An arginine on a loop, just after an aspartate and a proline, is the landmark of this site on a bacterial DUF3152 domain-containing protein. The binder facing it is a helical minibinder of 71 residues. All structures and binding effects described here are computed predictions, and none has been measured.

Target sequence: MAEPETTQCIAAPPRTIGYQVRTRGGVTSDLPTFTSRVAATLGDPRGWAAGNITFERVPRGGDFTLWLAAPAAVAEFSSGCSAQYSCRVGSHVIINDSRWQKATPAWRQAGGSLRNYRHMVINHEVGHFLGLGHRACPGEGRAAPVMMQQSISLDGCRFQPWPLPGEIERVTRARPGS

Starting binder: MLSKAEKHAIAYAKAMDADLKEDSTEEIINEIKMYIGILEAALGSNPEKYGYLIKALKKLLKKYEKKLKNE

In silico complex, binder last:
Amino acid sequence: MAEPETTQCIAAPPRTIGYQVRTRGGVTSDLPTFTSRVAATLGDPRGWAAGNITFERVPRGGDFTLWLAAPAAVAEFSSGCSAQYSCRVGSHVIINDSRWQKATPAWRQAGGSLRNYRHMVINHEVGHFLGLGHRACPGEGRAAPVMMQQSISLDGCRFQPWPLPGEIERVTRARPGS
Amino acid sequence: MLSKAEKHAIAYAKAMDADLKEDSTEEIINEIKMYIGILEAALGSNPEKYGYLIKALKKLLKKYEKKLKNE
């Protein structure tokens, strides 16, 4: 009698998500540096890659476009975007060039570095693309979920540039059994 | 041979260490402690995965605590 093979639980292959990098408006950040730092964040085992995801930069197409955009151009993508922050609209992940260069006052006042802000903003906007909505601070002194609007305020949370375990689990593809 | 969880924990700590070298030693220590706390809160949900991560980060923490004493 043949063994059934339809439900064998083997390691699910990583979900591959392709993205292209584009600019909009008069950006002043160094594009090669932006591109390399995005790839480093998206490939980091602390980030969404821990959810069984491989991100690949492609020259055209892909599952989303990662924009580096001048502040006024960010606001033009949707009425829900502002010139003050980064934004996500459908398959557009939009990083505000001014925030990329300076972070925000709230982030700096919390002691966050620009390096960590760049990790946070990439992870936050890509998290929206992955289907996650905003989260609130879970309590004074607690680690902020990466999906908290940390550019605006920390509400007593400690800043957190990387997704929390619960956020990773929400994007994780199914794993095989034995 | 190292398990997938052990390999992941090693990679996690190496990525964190490489990324943190631009920060002050005190900032590095505080960040590692915060991550250990986050992982400890999640330990029950996957003891093998988070146990290896915590172990790797505690080793990294000791490295930087020693560095701070020598500064």
């Amino acid at each position: 009698m043949a063994e059934p093979e339809t439900t064998q639980c083997i390691a699910a292959p990583p979900r591959t998500i392709g993205y292209q990098v584009r600019t909009r408006g008069g950006v002043t950040s160094d594009l090669p540096t932006f591109t390399s730092r995005v790839a480093a964040t998206l490939g980091d085992p602390r980030g969404w890659a821990a959810g069984n995801i491989t991100f690949e930069r492609v020259p055209r197409g892909g599952d989303f476009t990662l924009w580096l955009a001048a502040p006024a151009a960010v606001a033009e993508f949707s009425s829900g975007c502002s010139a003050q922050y980064s934004c996500r609209v459908g398959s557009h992940v939009i990083i505000n060039d001014s925030r990329w260069q300076k972070a925000t006052p709230a982030w700096r006042q919390a002691g966050g570095s620009l390096r960590n802000y760049r990790h946070m903003v990439i992870n936050h906007e890509v998290g929206h693309f992955l289907g996650l909505g905003h989260r609130a601070c879970p309590g004074e002194g607690r680690a902020a979920p990466v999906m908290m609007q940390q550019s605006i305020s920390l509400d007593g949370c400690r800043f957190q540039p990387w997704p929390l375990p619960g956020e990773i689990e929400r994007v994780t593809r199914a794993r095989p059994g034995s | 041979m190292l398990s997938k969880a052990e390999k992941h924990a090693i990679a996690y700590a190496k990525a964190m260490d490489a990324d943190l070298k631009e920060d002050s030693t005190e900032e590095i220590i505080n960040e590692i402690k915060m991550y250990i706390g986050i992982l400890e809160a999640a330990l029950g949900s996957n003891p093998e995965k988070y146990g290896y991560l915590i172990k790797a980060l505690k080793k990294l923490l000791k490295k930087y605590e020693k560095k701070l004493k020598n500064e």

That arginine is the target's R46, and the binder's first helix lies against it. Each trial makes swaps in the current lead, initially the starting binder, and is ranked against it.

## Trial 1: helices 1 and 3

What do K4R, D19L, L20M and Y50H do together?

The variant ranks far worse, with no reliable pose. In helix 1, D19 forms salt bridges with the target's R46 and R115 and a hydrogen bond with its H119, which a leucine side chain cannot do. Y50, in helix 3, rests on target P165, while K4 and L20 contribute little contact. Losing the aspartate is a plausible cause, though it is not isolated.

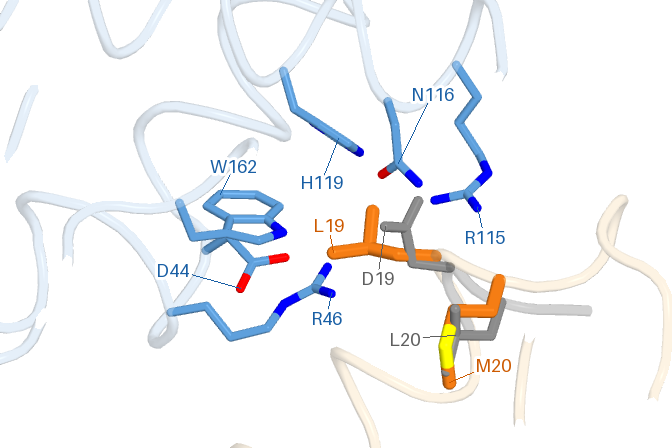
D19L and L20M, overlaid on the earlier pose near target R46, R115 and H119, with old side chains gray, new ones orange and target residues blue. Only one of the repeated predictions is pictured each time, with dashes for its possible hydrogen bonds; a bond that most other predictions lack is treated as absent in the text.

## Trial 2: tryptophans in helix 1

How does the binder fare with A15W, M16Q, D19W and M34E?

It ranks far worse, and its placement becomes uncertain. In the current lead, A15 lies against target P45, M16 against target R46, and M34, in helix 2, against target R158. The tryptophans may crowd the site, and one also removes the charge of D19.

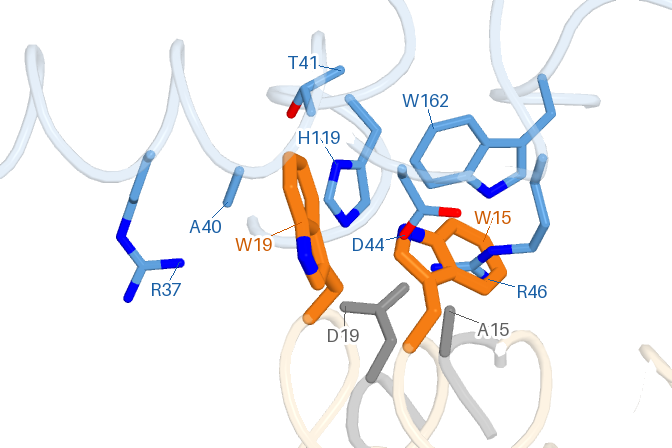
D19W and A15W, overlaid on the earlier pose near target D44, R46 and H119.

## Trial 3: across the connecting loop

What comes of M16F, D23G, N30E and E31M?

This combination ranks far worse and cannot be placed with confidence. It removes the side chains behind loop residue D23's salt bridge to target R115 and helix 2 residue E31's hydrogen bond to target N116. It also puts a rigid ring where M16 meets target R46, while N30 only grazes target R158. The polar losses may matter, but their share is unknown.

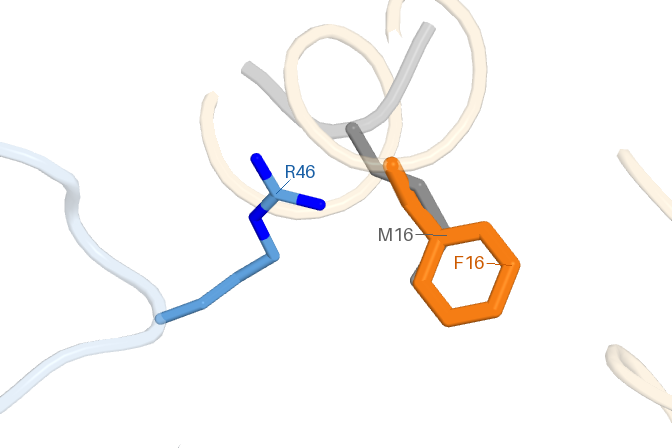
M16F beside target R46.

## Trial 4: two sites on helix 2

Where do N30E and I38L leave the design?

It ranks worse. I38 nestles against the target's A143, L164 and P165, whereas the leucine here only brushes A143, R158 and Q160. E30 loses the asparagine's faint touch on target R158. Looser packing could explain the drop, but the swaps are not separated.

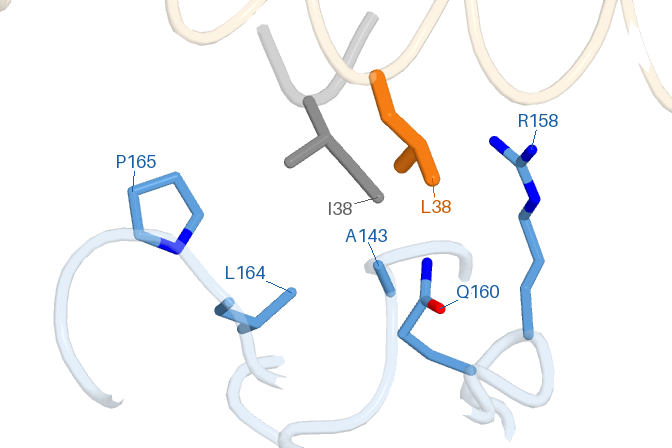
I38L among target A143, R158, Q160, L164 and P165.

## Trial 5: an alanine and a tyrosine

What is the effect of L20A with M34Y?

The pair ranks better and becomes the current lead. M34 rests only on target R158. The tyrosine keeps that contact, reaches target A143 and hydrogen-bonds to the target backbone at R158 and F159. A ring with a hydroxyl suits a loop that offers both packing surface and free backbone groups. Since L20A merely drops a light touch on target R115, the tyrosine is the likelier contributor.

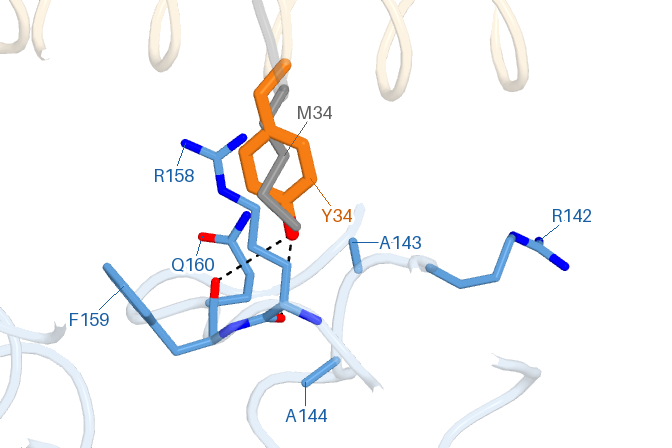
M34Y beside target A143, R158 and F159.

## Trial 6: four acidic residues

How do D19L, E22M, D23N and E31R play out?

The result ranks far worse, without a dependable pose. D19 and D23 supply salt bridges to target R115, and D19 to target R46 too. E22, in the loop, skims target R115, and E31 has no stable contact in the current lead. Removing these acids and adding an arginine probably makes a poor match for a positively charged site.

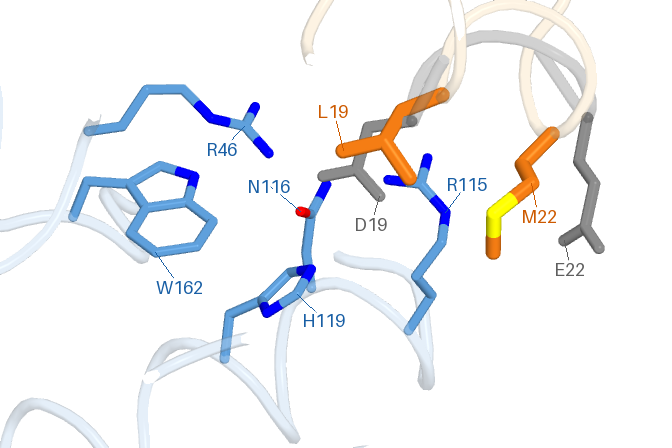
D19L and E22M, overlaid on the earlier pose near target R46, R115 and N116.

## Trial 7: charges and a ring

What follows from K4E, D23N, N30R and L39Y?

The design ranks worse. Neutral N23 cannot keep the salt bridge to target R115, and positions 4 and 30 lose their faint contacts. In helix 2, Y39 settles on target P165, which leucine only grazes, and the binder's Y35 shifts its packing from target W162 to Q160. The lost salt bridge may outweigh the added packing.

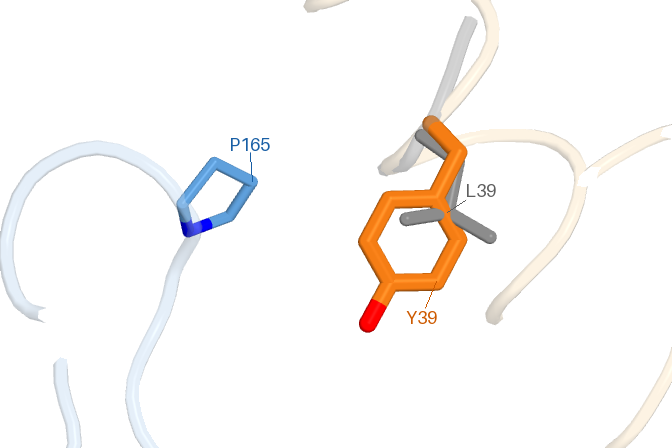
L39Y beside target P165.

## Trial 8: two aliphatic side chains

What happens with just D19L and E31I?

Together they rank far worse, and no trustworthy pose emerges. D19 bridges the target's R46 and R115, while E31 has no lasting contact. That casts suspicion on D19L, although E31I also removes a negative charge.

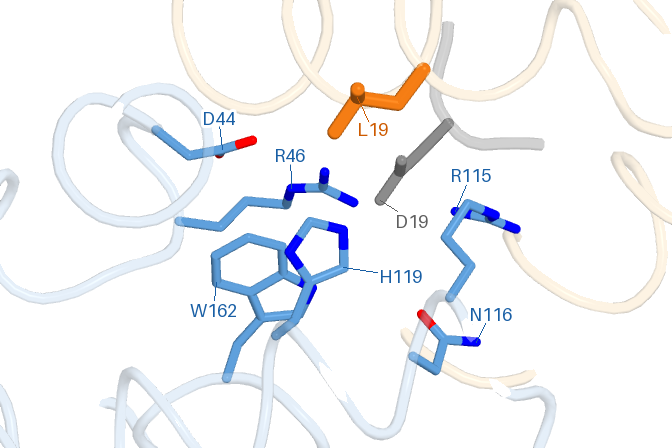
D19L near target R46, R115 and H119.

## Trial 9: valine at position 38

What does I38V do on its own?

It ranks far worse. The valine touches target A143 and R158 but gives up the isoleucine's contacts with L164 and P165. The binder's Y35 and A42 also come away from target W162 and P165, respectively, though its A15 gains target R46. Valine, one carbon smaller, may be too short to fill this spot.

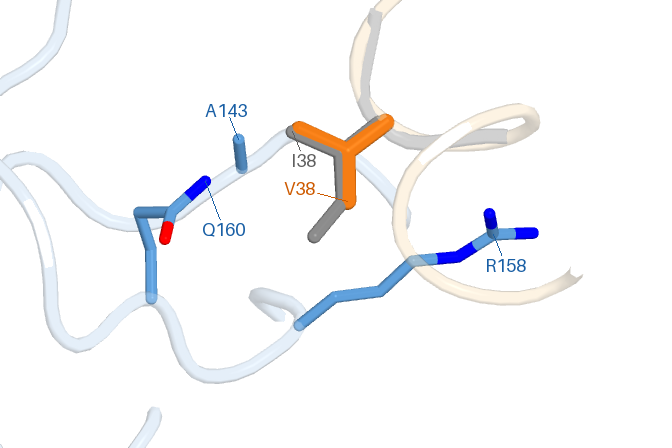
I38V near target A143, R158 and Q160, with the old binder overlaid on the new pose.

## Trial 10: a charge reversal

How does E31R fare alone?

This swap ranks far worse. Neither side chain holds a steady target contact, so direct contacts do not explain the result, although the binder's Y34 loses its hydrogen bond to the backbone of target F159. A positive charge may be unwelcome among the target's arginines.

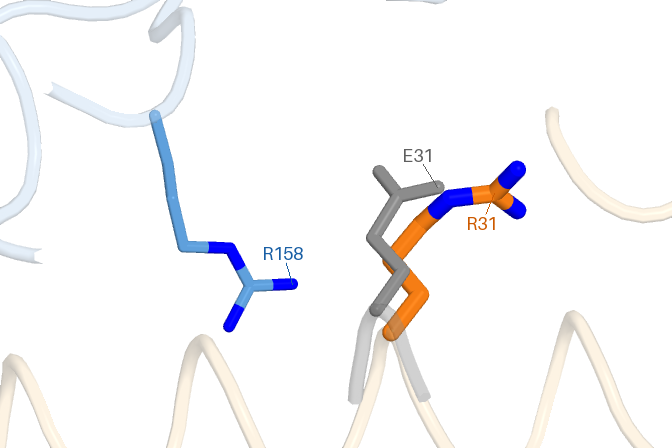
E31R with target R158.

## Trial 11: the start of helix 1

What is the outcome of K4R?

It ranks about the same, and the current lead stays. Lysine grazes target N52, and arginine adds only light touches on the target's A11 and A12, while the binder's H8 gains packing on target A50. Trading one positive side chain for another at this edge seems to matter little.

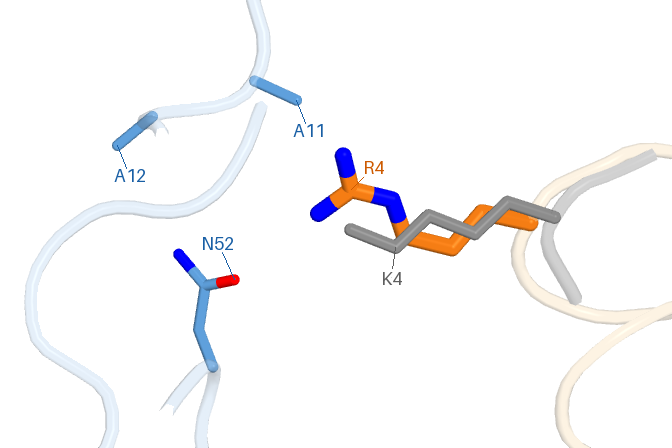
K4R near target A11, A12 and N52.

## Trial 12: leucine at position 38

What does I38L do by itself, with Y34 present?

It ranks better and is carried forward. The pose shifts, and leucine sits on target A143 and R158, leaving L164 and P165. The binder's E31 gains a salt bridge to target R115 and a hydrogen bond to N116, and its A15 reaches target R46. In exchange, Y34 leaves target A143, and Y35 loses its hydrogen bond to target Q160 and its packing on W162.

The new polar contacts may account for the gain. In trial 4 this swap came with N30E and without L20A or M34Y, so its setting appears to matter.

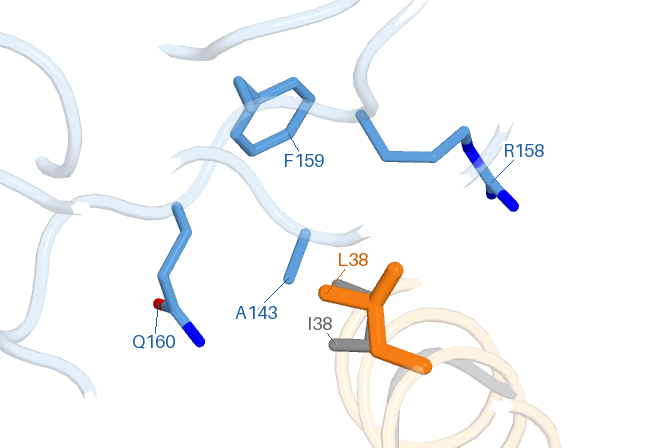
I38L near target A143, R158, F159 and Q160, with the old binder overlaid on the new pose.

## Trial 13: swaps along the chain

What do A20L, D23E, L39F and K49A add up to?

The set ranks better and takes over as the current lead. The longer E23 keeps the salt bridge to target R115, and the restored L20 brushes that arginine, though D19 stops packing against it. F39 lightly touches target Q160, where leucine has no steady contact. In helix 3, A49 gives up the lysine's contact with target P165. These small shifts do not clearly explain the gain, and no one swap can be credited.

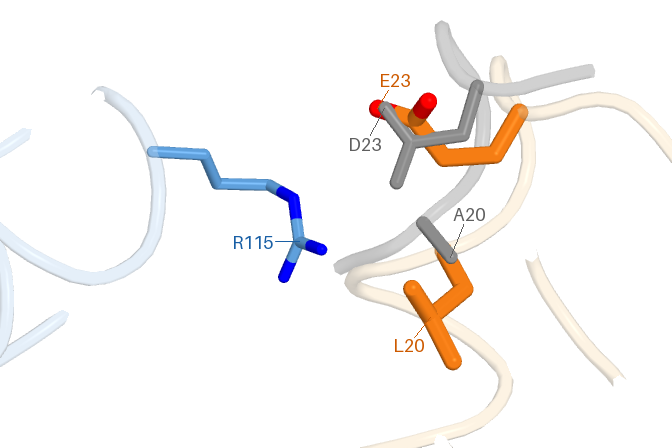
D23E and A20L beside target R115.

## Trial 14: a threonine and a methionine

How do D19T and L38M compare with the current lead?

They rank worse. Methionine covers the same target residues as leucine: A143, R158 and Q160. Threonine hydrogen-bonds to target R46 but loses both of the aspartate's salt bridges and its hold on target H119. This suggests that a neutral polar group only partly replaces the charge.

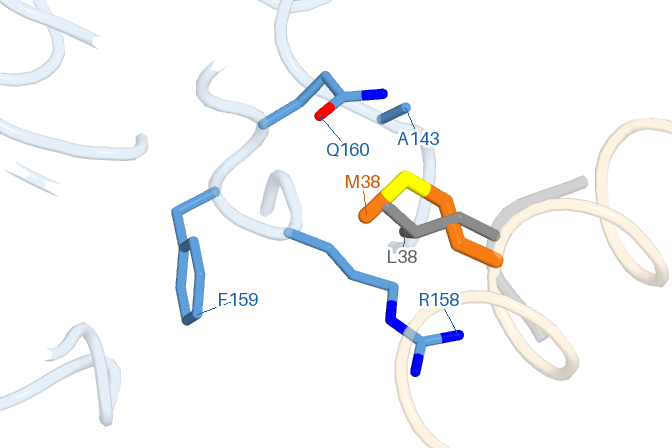
L38M among target A143, R158, F159 and Q160.

## Trial 15: three rings and an amide

What results from Y12F, E23Q, L38Y and A41Y?

The variant ranks far worse. In helix 1, F12 lies on target R46 as tyrosine does, but Q23 forfeits the salt bridge to target R115. Y38 keeps target A143 and trades R158 and Q160 for L164. Further along helix 2, Y41 reaches target G141 and R142, where alanine has no steady contact, and Y35 regains target W162. The added packing apparently cannot offset the lost charge or the altered fit at position 38.

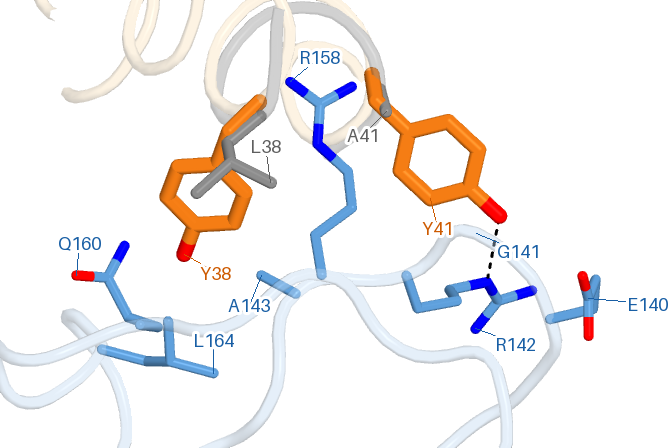
L38Y and A41Y near target G141, R142, A143 and L164.

## Trial 16: changes in bulk and shape

Where does the design land with Y12W, A15I, L20I and E31Y?

It ranks far worse, with its pose in doubt. Y12 lies on target R46 and A15 fits against target P45 and R46, so larger residues may crowd that loop. L20 only skims target R115. E31Y removes the acid that bonds to target R115 and N116, another possible cause.

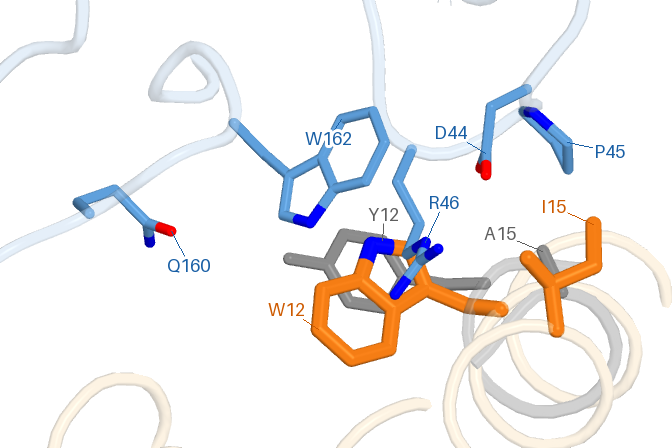
A15I and Y12W near target P45, R46 and W162.

## Trial 17: two tyrosines

What do Y12E and Y50F bring?

The pair ranks far worse and finds no convincing pose. Y12 lies against target R46, and Y50 against target P165. Glutamate could pair with an arginine but lacks the ring's broad surface, while phenylalanine drops only a hydroxyl. The lost ring is the likelier cause, though neither swap is tested alone.

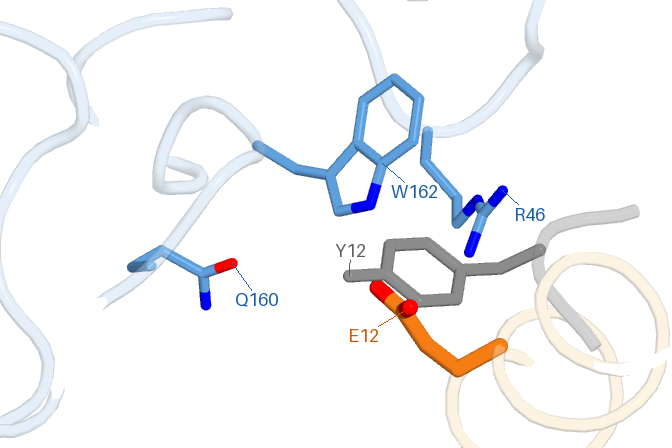
Y12E near target R46, Q160 and W162.

## The resulting design

The best design overall comes from trial 13. It carries D23E, M34Y, I38L, L39F and K49A, ranks far better than the start, and has a confidently predicted interface.

Final binder: MLSKAEKHAIAYAKAMDADLKEESTEEIINEIKYYIGLFEAALGSNPEAYGYLIKALKKLLKKYEKKLKNE

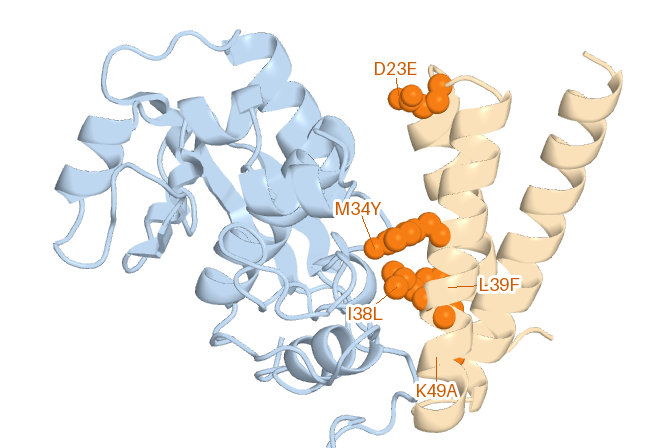
The final complex, with the target pale blue, the binder pale orange and side chains that differ from the start as orange spheres.

## What this target wants

The predictions favor acids facing the target's arginines. Binder D19 bridges target R46 and R115 and hydrogen-bonds to H119, while binder E23 and E31 also pair with R115. Every variant that removes the negative charge at one of these positions ranks worse, although only E31R is tested alone.

Around those charges, the predictions favor closely fitted packing: a ring at binder position 12 against target R46, and a small residue at 15 against P45 and R46. Helix 2 does best with tyrosine at 34, hydrogen-bonded to the backbone of target F159, and leucine at 38 against target A143, R158 and Q160. The binder's Y35 and Y50 cover the target's P161 and P165, respectively.

The clearest things to avoid are arginine at binder position 31 and valine at 38. Evidence from combined swaps also argues against neutral residues at 19 or 23, bulk at 15 or 38, and losing the ring at 12.